Student: The target is the YlqD protein from Bacillaceae, and the binder is a nanobody.

Target sequence: MKILQTVVVKQILTENSRNELLEKYRSKKRQLEKETDQLRFELRKFEKSKKFQPENVRKHFEKEIQMRQEKIKLLDFQCEQLHMLPLGSELKETEVQALIDVNVGDRWDELVNGKTIIIKDGIVAEIRER

Starting nanobody: EVQLQASGGGLVQPGGSLRLSCAASGIILSGYIMSWYRQAPGKQREVVATITGGRIILYQDSVEGRFTISRDMAKNTVYLQMNSLKPEDTAVYFCNAEDVFDLGIDYWGQGTQVTVSS

Predicted structure:
Amino acid sequence: MKILQTVVVKQILTENSRNELLEKYRSKKRQLEKETDQLRFELRKFEKSKKFQPENVRKHFEKEIQMRQEKIKLLDFQCEQLHMLPLGSELKETEVQALIDVNVGDRWDELVNGKTIIIKDGIVAEIRER
Amino acid sequence: EVQLQASGGGLVQPGGSLRLSCAASGIILSGYIMSWYRQAPGKQREVVATITGGRIILYQDSVEGRFTISRDMAKNTVYLQMNSLKPEDTAVYFCNAEDVFDLGIDYWGQGTQVTVSS
């Protein structure tokens, strides 16, 4: 009988992969900043036009701006942590599904101990059985 | 050239529903504040609902809970779903697009008549 098992994929931190992750975080931050700037422009327009109740306008806009600012703070923290990790650190990247065989006589505890795939600079470097 | 094509109006009984559509060309919705306005006979044009490029949604108090504004980015179209319609909702409905960054320049669609009568 075949079942699906989750396999954890980890990336070895190299200078190249550190730089790629940093740019990924910085790109996300730049997008959030752009969105925040647009929300601030929209808020100013509604405050001037007075088409809607000012309290309701401020509530909706400030909620969305604050949420993005909090995400930016988290990204800044993640960048700081990434700079502090030593090269060779293993970072979880994703999970994949594998088909495994289940037979009468198998040890269940060994089946539930999933495999881990270790990637270094885009290449599978190791497959751990635990 | 910016064009806004409003449609979906009609005659409906109280309690009924209609869906208005505003198909836009010449703009990308994410850069615009999209609104539905209405004008009843002898009254000033008033905003009914707005959806912004930043995804903020605002309603006039009299329609909140009954009307829903939405957009389909793939079709470049804004909708106004009008439920639980009342005779006081009778008006010509207009679609409006306002550039987020440019003051004082609006684009208007042709009006579509909504009549709520028994």
């Amino acid at each position: 009988m075949k079942i699906l098992q989750t396999v954890v994929v980890k990336q070895i931190l190299t200078e190249n992969s550190r730089n790629e992750l940093l740019e990924k975080y910085r790109s996300k931050k730049r997008q959030l900043e752009k969105e925040t700037d647009q929300l601030r422009f929209e808020l100013r327009k509604f405050e001037k036009s007075k088409k809607f109740q000012p309290e309701n306008v401020r509530k909706h806009f400030e909620k969305e701006i604050q949420m993005r600012q909090e995400k930016i703070k988290l990204l800044d923290f993640q960048c700081e942590q990434l700079h502090m990790l030593p090269l060779g650190s293993e970072l979880k990247e994703t999970e994949v599904q594998a088909l495994i065989d289940v037979n009468v006589g198998d040890r269940w505890d060994e089946l539930v101990n999933g495999k881990t795939i270790i990637i270094k600079d885009g290449i599978v470097a190791e497959i751990r059985e635990r | 050239e910016v064009q806004l094509q409003a449609s979906g109006g009609g005659l409906v009984q109280p309690g009924g529903s209609l869906r208005l559509s505003c198909a836009a060309s010449g703009i990308i919705l994410s850069g615009y504040i999209m609104s539905w306005y209405r004008q009843a006979p002898g009254k000033q044009r008033e905003v009914v609902a707005t959806i912004t490029g930043g995804r903020i949604i605002l309603y006039q108090d009299s329609v909140e809970g009954r009307f829903t504004i939405s957009r389909d980015m793939a079709k470049n179209t804004v909708y106004l779903q009008m439920n639980s319609l009342k005779p006081e909702d009778t008006a010509v409905y207009f679609c409006n697009a306002e550039d987020v960054f440019d003051l004082g320049i609006d684009y208007w669609g042709q009006g579509t008549q909504v009549t709520v009568s028994s």

Where do they meet?

Tutor: On a mostly helical site, where the target's hydrophobic L39, F41, F46, F52 and F61 lie among its charged E42, K45 and K51. Numbering is sequential along each chain, with no antibody scheme. Structures and binding effects alike are computed, not measured, and may be mistaken.

Student: The first round makes G53->A and L58->Y in CDR2. What happens?

Tutor: The modelled interface deteriorates sharply. In the parent sequence, meaning the best design so far, G53's backbone hydrogen-bonds to target E42, and binder L58 nestles against target F46, F52, V57 and H60. The variant has no reliable placement. The added methyl or the larger, more polar tyrosine might be responsible.

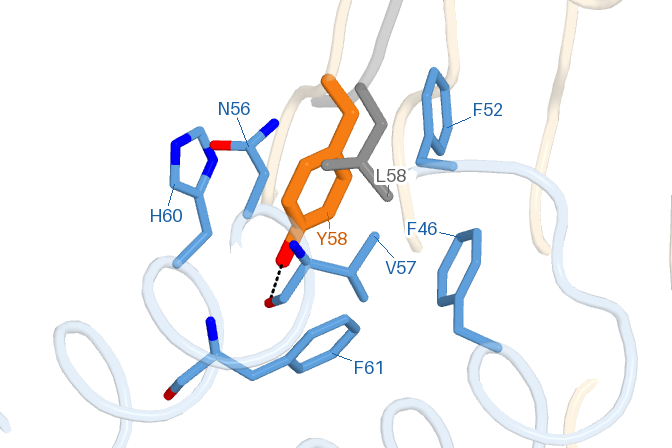
L58->Y beside target F46, F52, V57 and H60, with the old side chain gray, the new one orange and target residues blue. In every panel, a dashed line is a polar contact in that particular model; the text goes by what most predictions agree on, which may be fewer bonds.

Student: What about G54->L, also in CDR2?

Tutor: Predicted affinity is higher, and this becomes the parent sequence. Glycine's backbone hydrogen bond to target E42 gives way to leucine packing against target E35, Q38 and L39. Binder T52 and G53 also lose hydrogen bonds to E42, as binder S30 does to Q38. Burying more nonpolar surface apparently outweighs those losses.

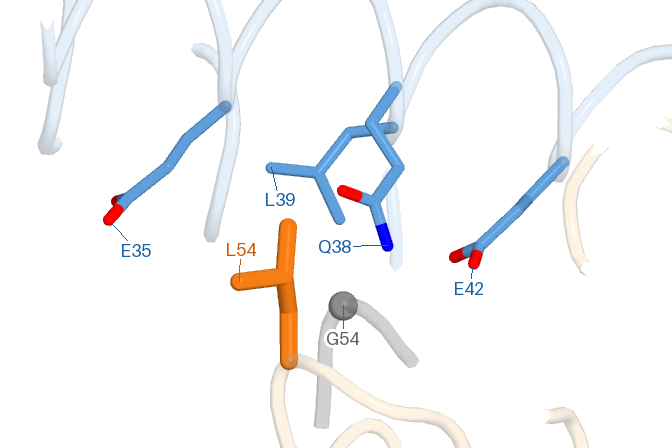
G54->L with target E35, Q38, L39 and E42.

Student: And T52->V in that loop?

Tutor: It is predicted to bind far worse. Threonine rests against target F46, whereas the valine design cannot be docked with confidence. Valine is similar in size but lacks the hydroxyl, so polarity may matter here, though the parent sequence's contacts don't explain why.

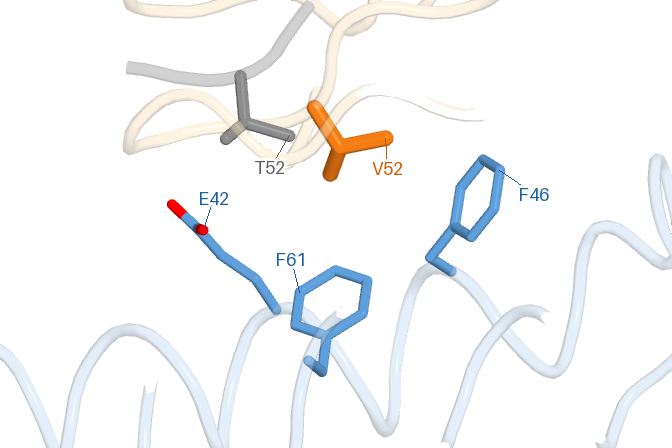
T52->V near target E42, F46 and F61.

Student: What does F101->G do in CDR3?

Tutor: Predicted affinity is about the same, so the parent sequence stays. The ring lies against target F41, while glycine only grazes target F41 and K45. That aromatic contact seems to contribute little.

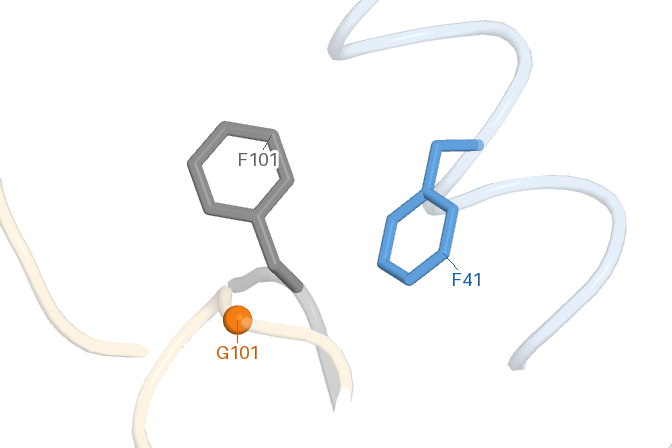
F101->G beside target F41.

Student: How does T52->I fare with L54->N?

Tutor: Predicted affinity is much lower. Binder T52 covers target F46, and binder L54 covers target E35, Q38 and L39, but no dependable complex emerges once they are replaced. Isoleucine removes the hydroxyl and asparagine makes a hydrophobic contact polar, so either could hurt.

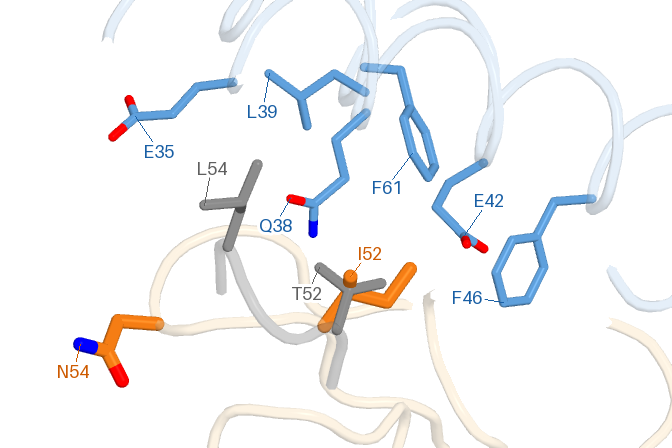
T52->I and L54->N with target E35, Q38, L39 and F46.

Student: The next round pairs L58->Y's neighbourhood with different edits, L58->F and Y59->W. How does it go?

Tutor: The modelled interface is about as good as before, and neither edit is kept. Phenylalanine retains leucine's partners and adds target F61, while either residue at binder position 59 just brushes target F52. Binder S30, S35 and T52 gain hydrogen bonds to target Q38, K51 and E42 respectively, and binder Y37 loses its bond to K51. Extra contacts need not raise predicted affinity.

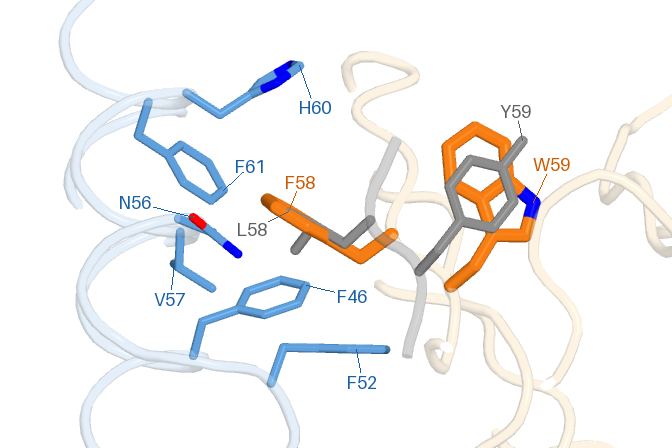
L58->F and Y59->W near target F46, F52, H60 and F61.

Student: What about D102->Y in CDR3?

Tutor: Predicted binding hardly changes, so the parent sequence stands. Neither residue holds a lasting contact with the target. Elsewhere, binder E98 loses its salt bridge to target K51, binder D99 its backbone hydrogen bond to target K45, and binder F101 its packing against target F41. The contacts don't explain why this costs so little.

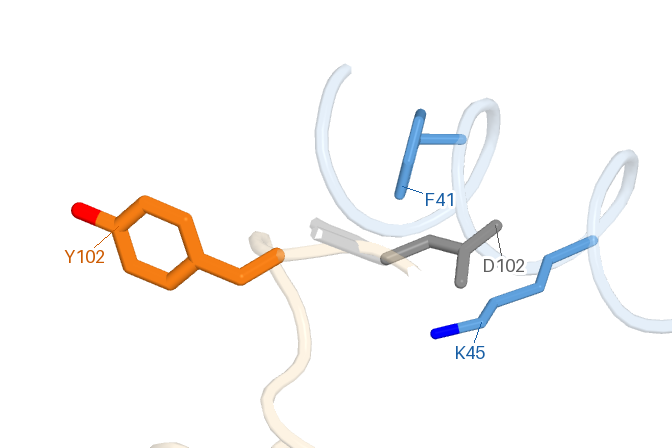
D102->Y with target F41 and K45.

Student: And T52->Q together with I57->G in CDR2?

Tutor: That design is predicted to bind far worse. Binder T52 leans on target F46 and binder I57 skims target H60, but the variant finds no convincing position. Glutamine may be too long, or glycine may loosen the loop.

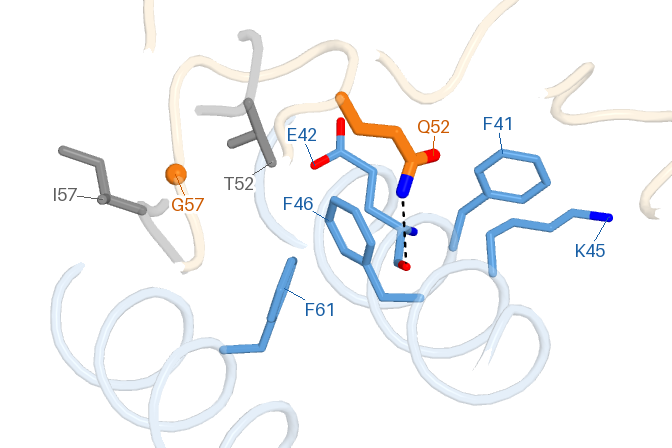
T52->Q and I57->G near target E42, F46 and F61.

Student: What comes of I56->V in CDR2 with L103->S in CDR3?

Tutor: The modelled interface improves, and both edits enter the parent sequence. The shorter valine keeps isoleucine's contacts with target H60, F61 and E64 but gives up L39. Serine lightly touches target K45, where leucine has no stable partner, and the binder's framework D61 gains a hydrogen bond to target N56. Valine may let the nanobody settle differently, and serine may suit an exposed position, but neither can be credited alone.

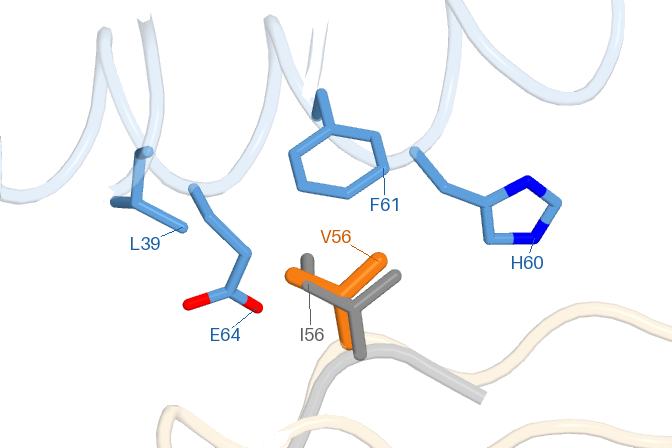
I56->V among target L39, H60, F61 and E64.

Student: What follows from S103->A?

Tutor: Predicted affinity holds level, and serine stays. Both residues only graze target K45, so the hydroxyl appears dispensable.

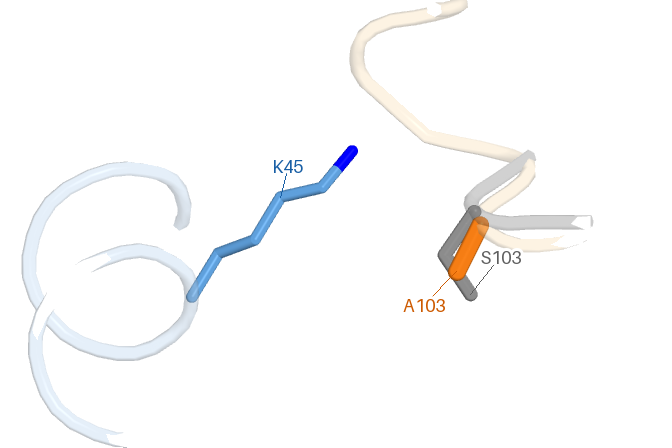
S103->A beside target K45.

Student: How about F101->Y?

Tutor: It is predicted to bind about equally well and is not adopted. Either ring rests on target Q38 and F41, and tyrosine's hydroxyl finds no new partner.

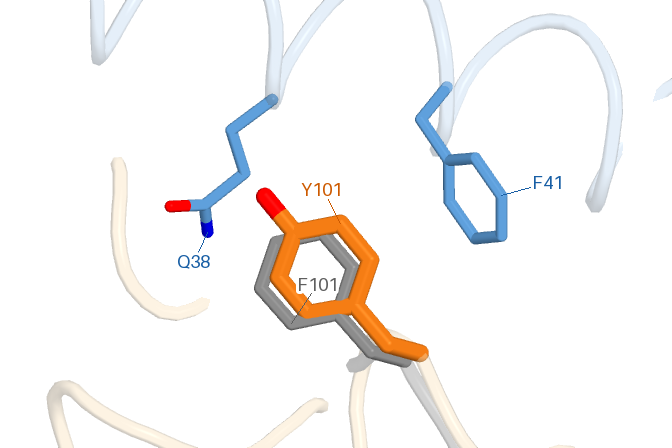
F101->Y with target Q38 and F41.

Student: And S103->N?

Tutor: The modelled interface neither improves nor deteriorates appreciably, leaving the parent sequence in place. Asparagine, like serine, scarcely reaches target K45, which suggests a tolerant position on the rim.

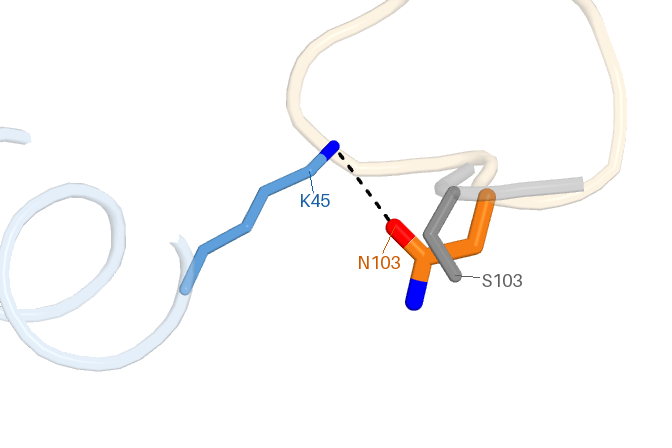
S103->N near target K45.

Student: What happens with T52->A and I57->T?

Tutor: Predicted affinity is lower. Alanine sits against target F61 in place of threonine's partner F46, while binder position 57 still just skims target H60. The backbones of binder S30 and G53 regain hydrogen bonds to target Q38 and E42, but binder D61 loses its bond to target N56. Leaving F46 may be the cost, though I57->T could contribute.

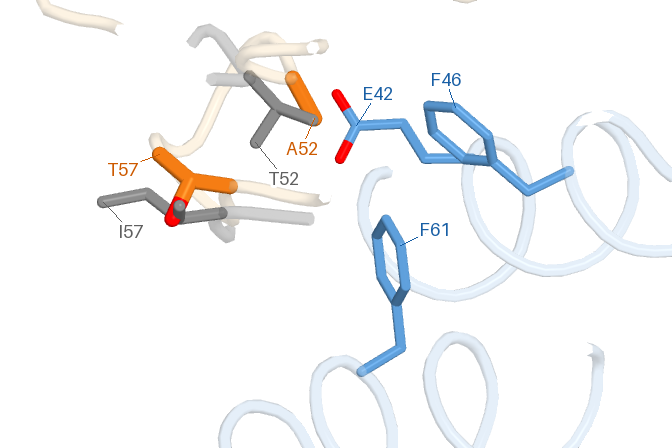
T52->A and I57->T with target E42, F46 and F61.

Student: What about D99->T and F101->W in CDR3?

Tutor: Predicted binding is essentially unchanged, and neither is carried forward. Binder position 99 hydrogen-bonds to target K45 through its backbone, which threonine also supplies. Tryptophan covers target Q38 and F41 as phenylalanine does.

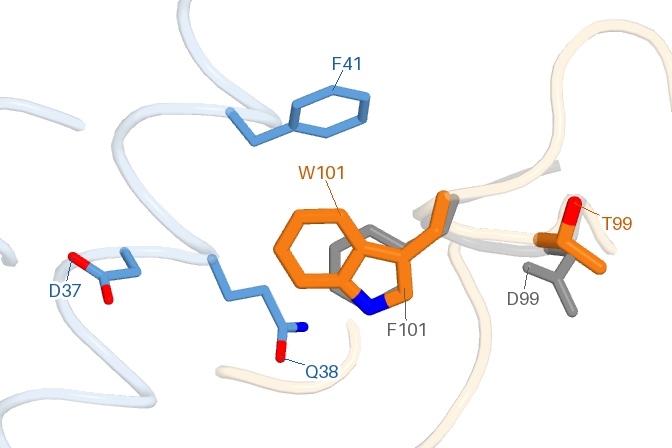
D99->T and F101->W near target D37, Q38 and F41.

Student: And T52->A with V100->P in CDR3?

Tutor: The modelled interface deteriorates greatly. Alanine loses threonine's contact with target F46 and only brushes target E42 and F61. Proline keeps valine's packing against E42, but loses target Q38 and the backbone hydrogen bond to target K45. Binder E98 now packs against K45, and binder D61 again loses target N56. Proline's rigid backbone may compound the damage at binder position 52, but neither edit is isolated.

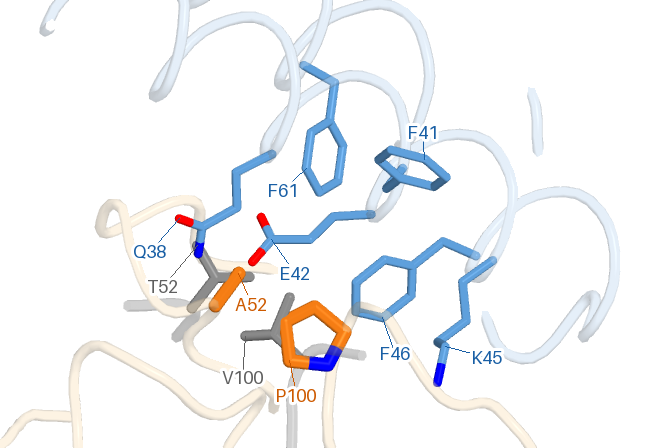
T52->A and V100->P with target Q38, E42, K45 and F46.

Student: Which design is best overall?

Tutor: The one carrying G54->L, I56->V and L103->S. It is predicted to bind far better than the start, with moderate confidence in its modelled interface.

Final nanobody: EVQLQASGGGLVQPGGSLRLSCAASGIILSGYIMSWYRQAPGKQREVVATITGLRVILYQDSVEGRFTISRDMAKNTVYLQMNSLKPEDTAVYFCNAEDVFDSGIDYWGQGTQVTVSS

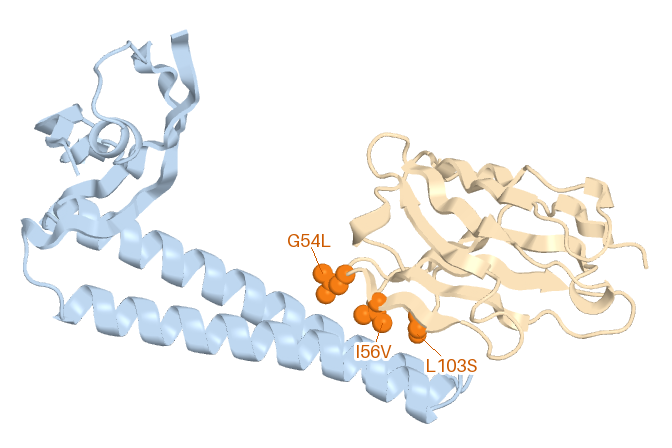
The whole final complex, with the target pale blue, the binder pale orange and side chains that differ from the start as orange spheres.

Student: So what does this target want from a binder?

Tutor: The predictions favor hydrophobic packing from CDR2: leucine at 54 against target E35, Q38 and L39, and leucine or phenylalanine at 58 against target F46 and F52. Valine at binder position 56, facing target H60, F61 and E64, is favored when introduced with serine at 103. Binder I33, V47 and T50 extend the packing, while binder Y37, D61 and E98 make polar contacts with target K51, N56 and K45 respectively.

They also favor keeping binder T52 against target F46. Every design replacing it is predicted to bind worse, although only valine is tested alone. G53->A, L54->N, I57->G, I57->T, L58->Y and V100->P deserve caution, but appear only in pairs. Binder positions 99 and 101 to 103 tolerate varied side chains, with little predicted gain from larger rings.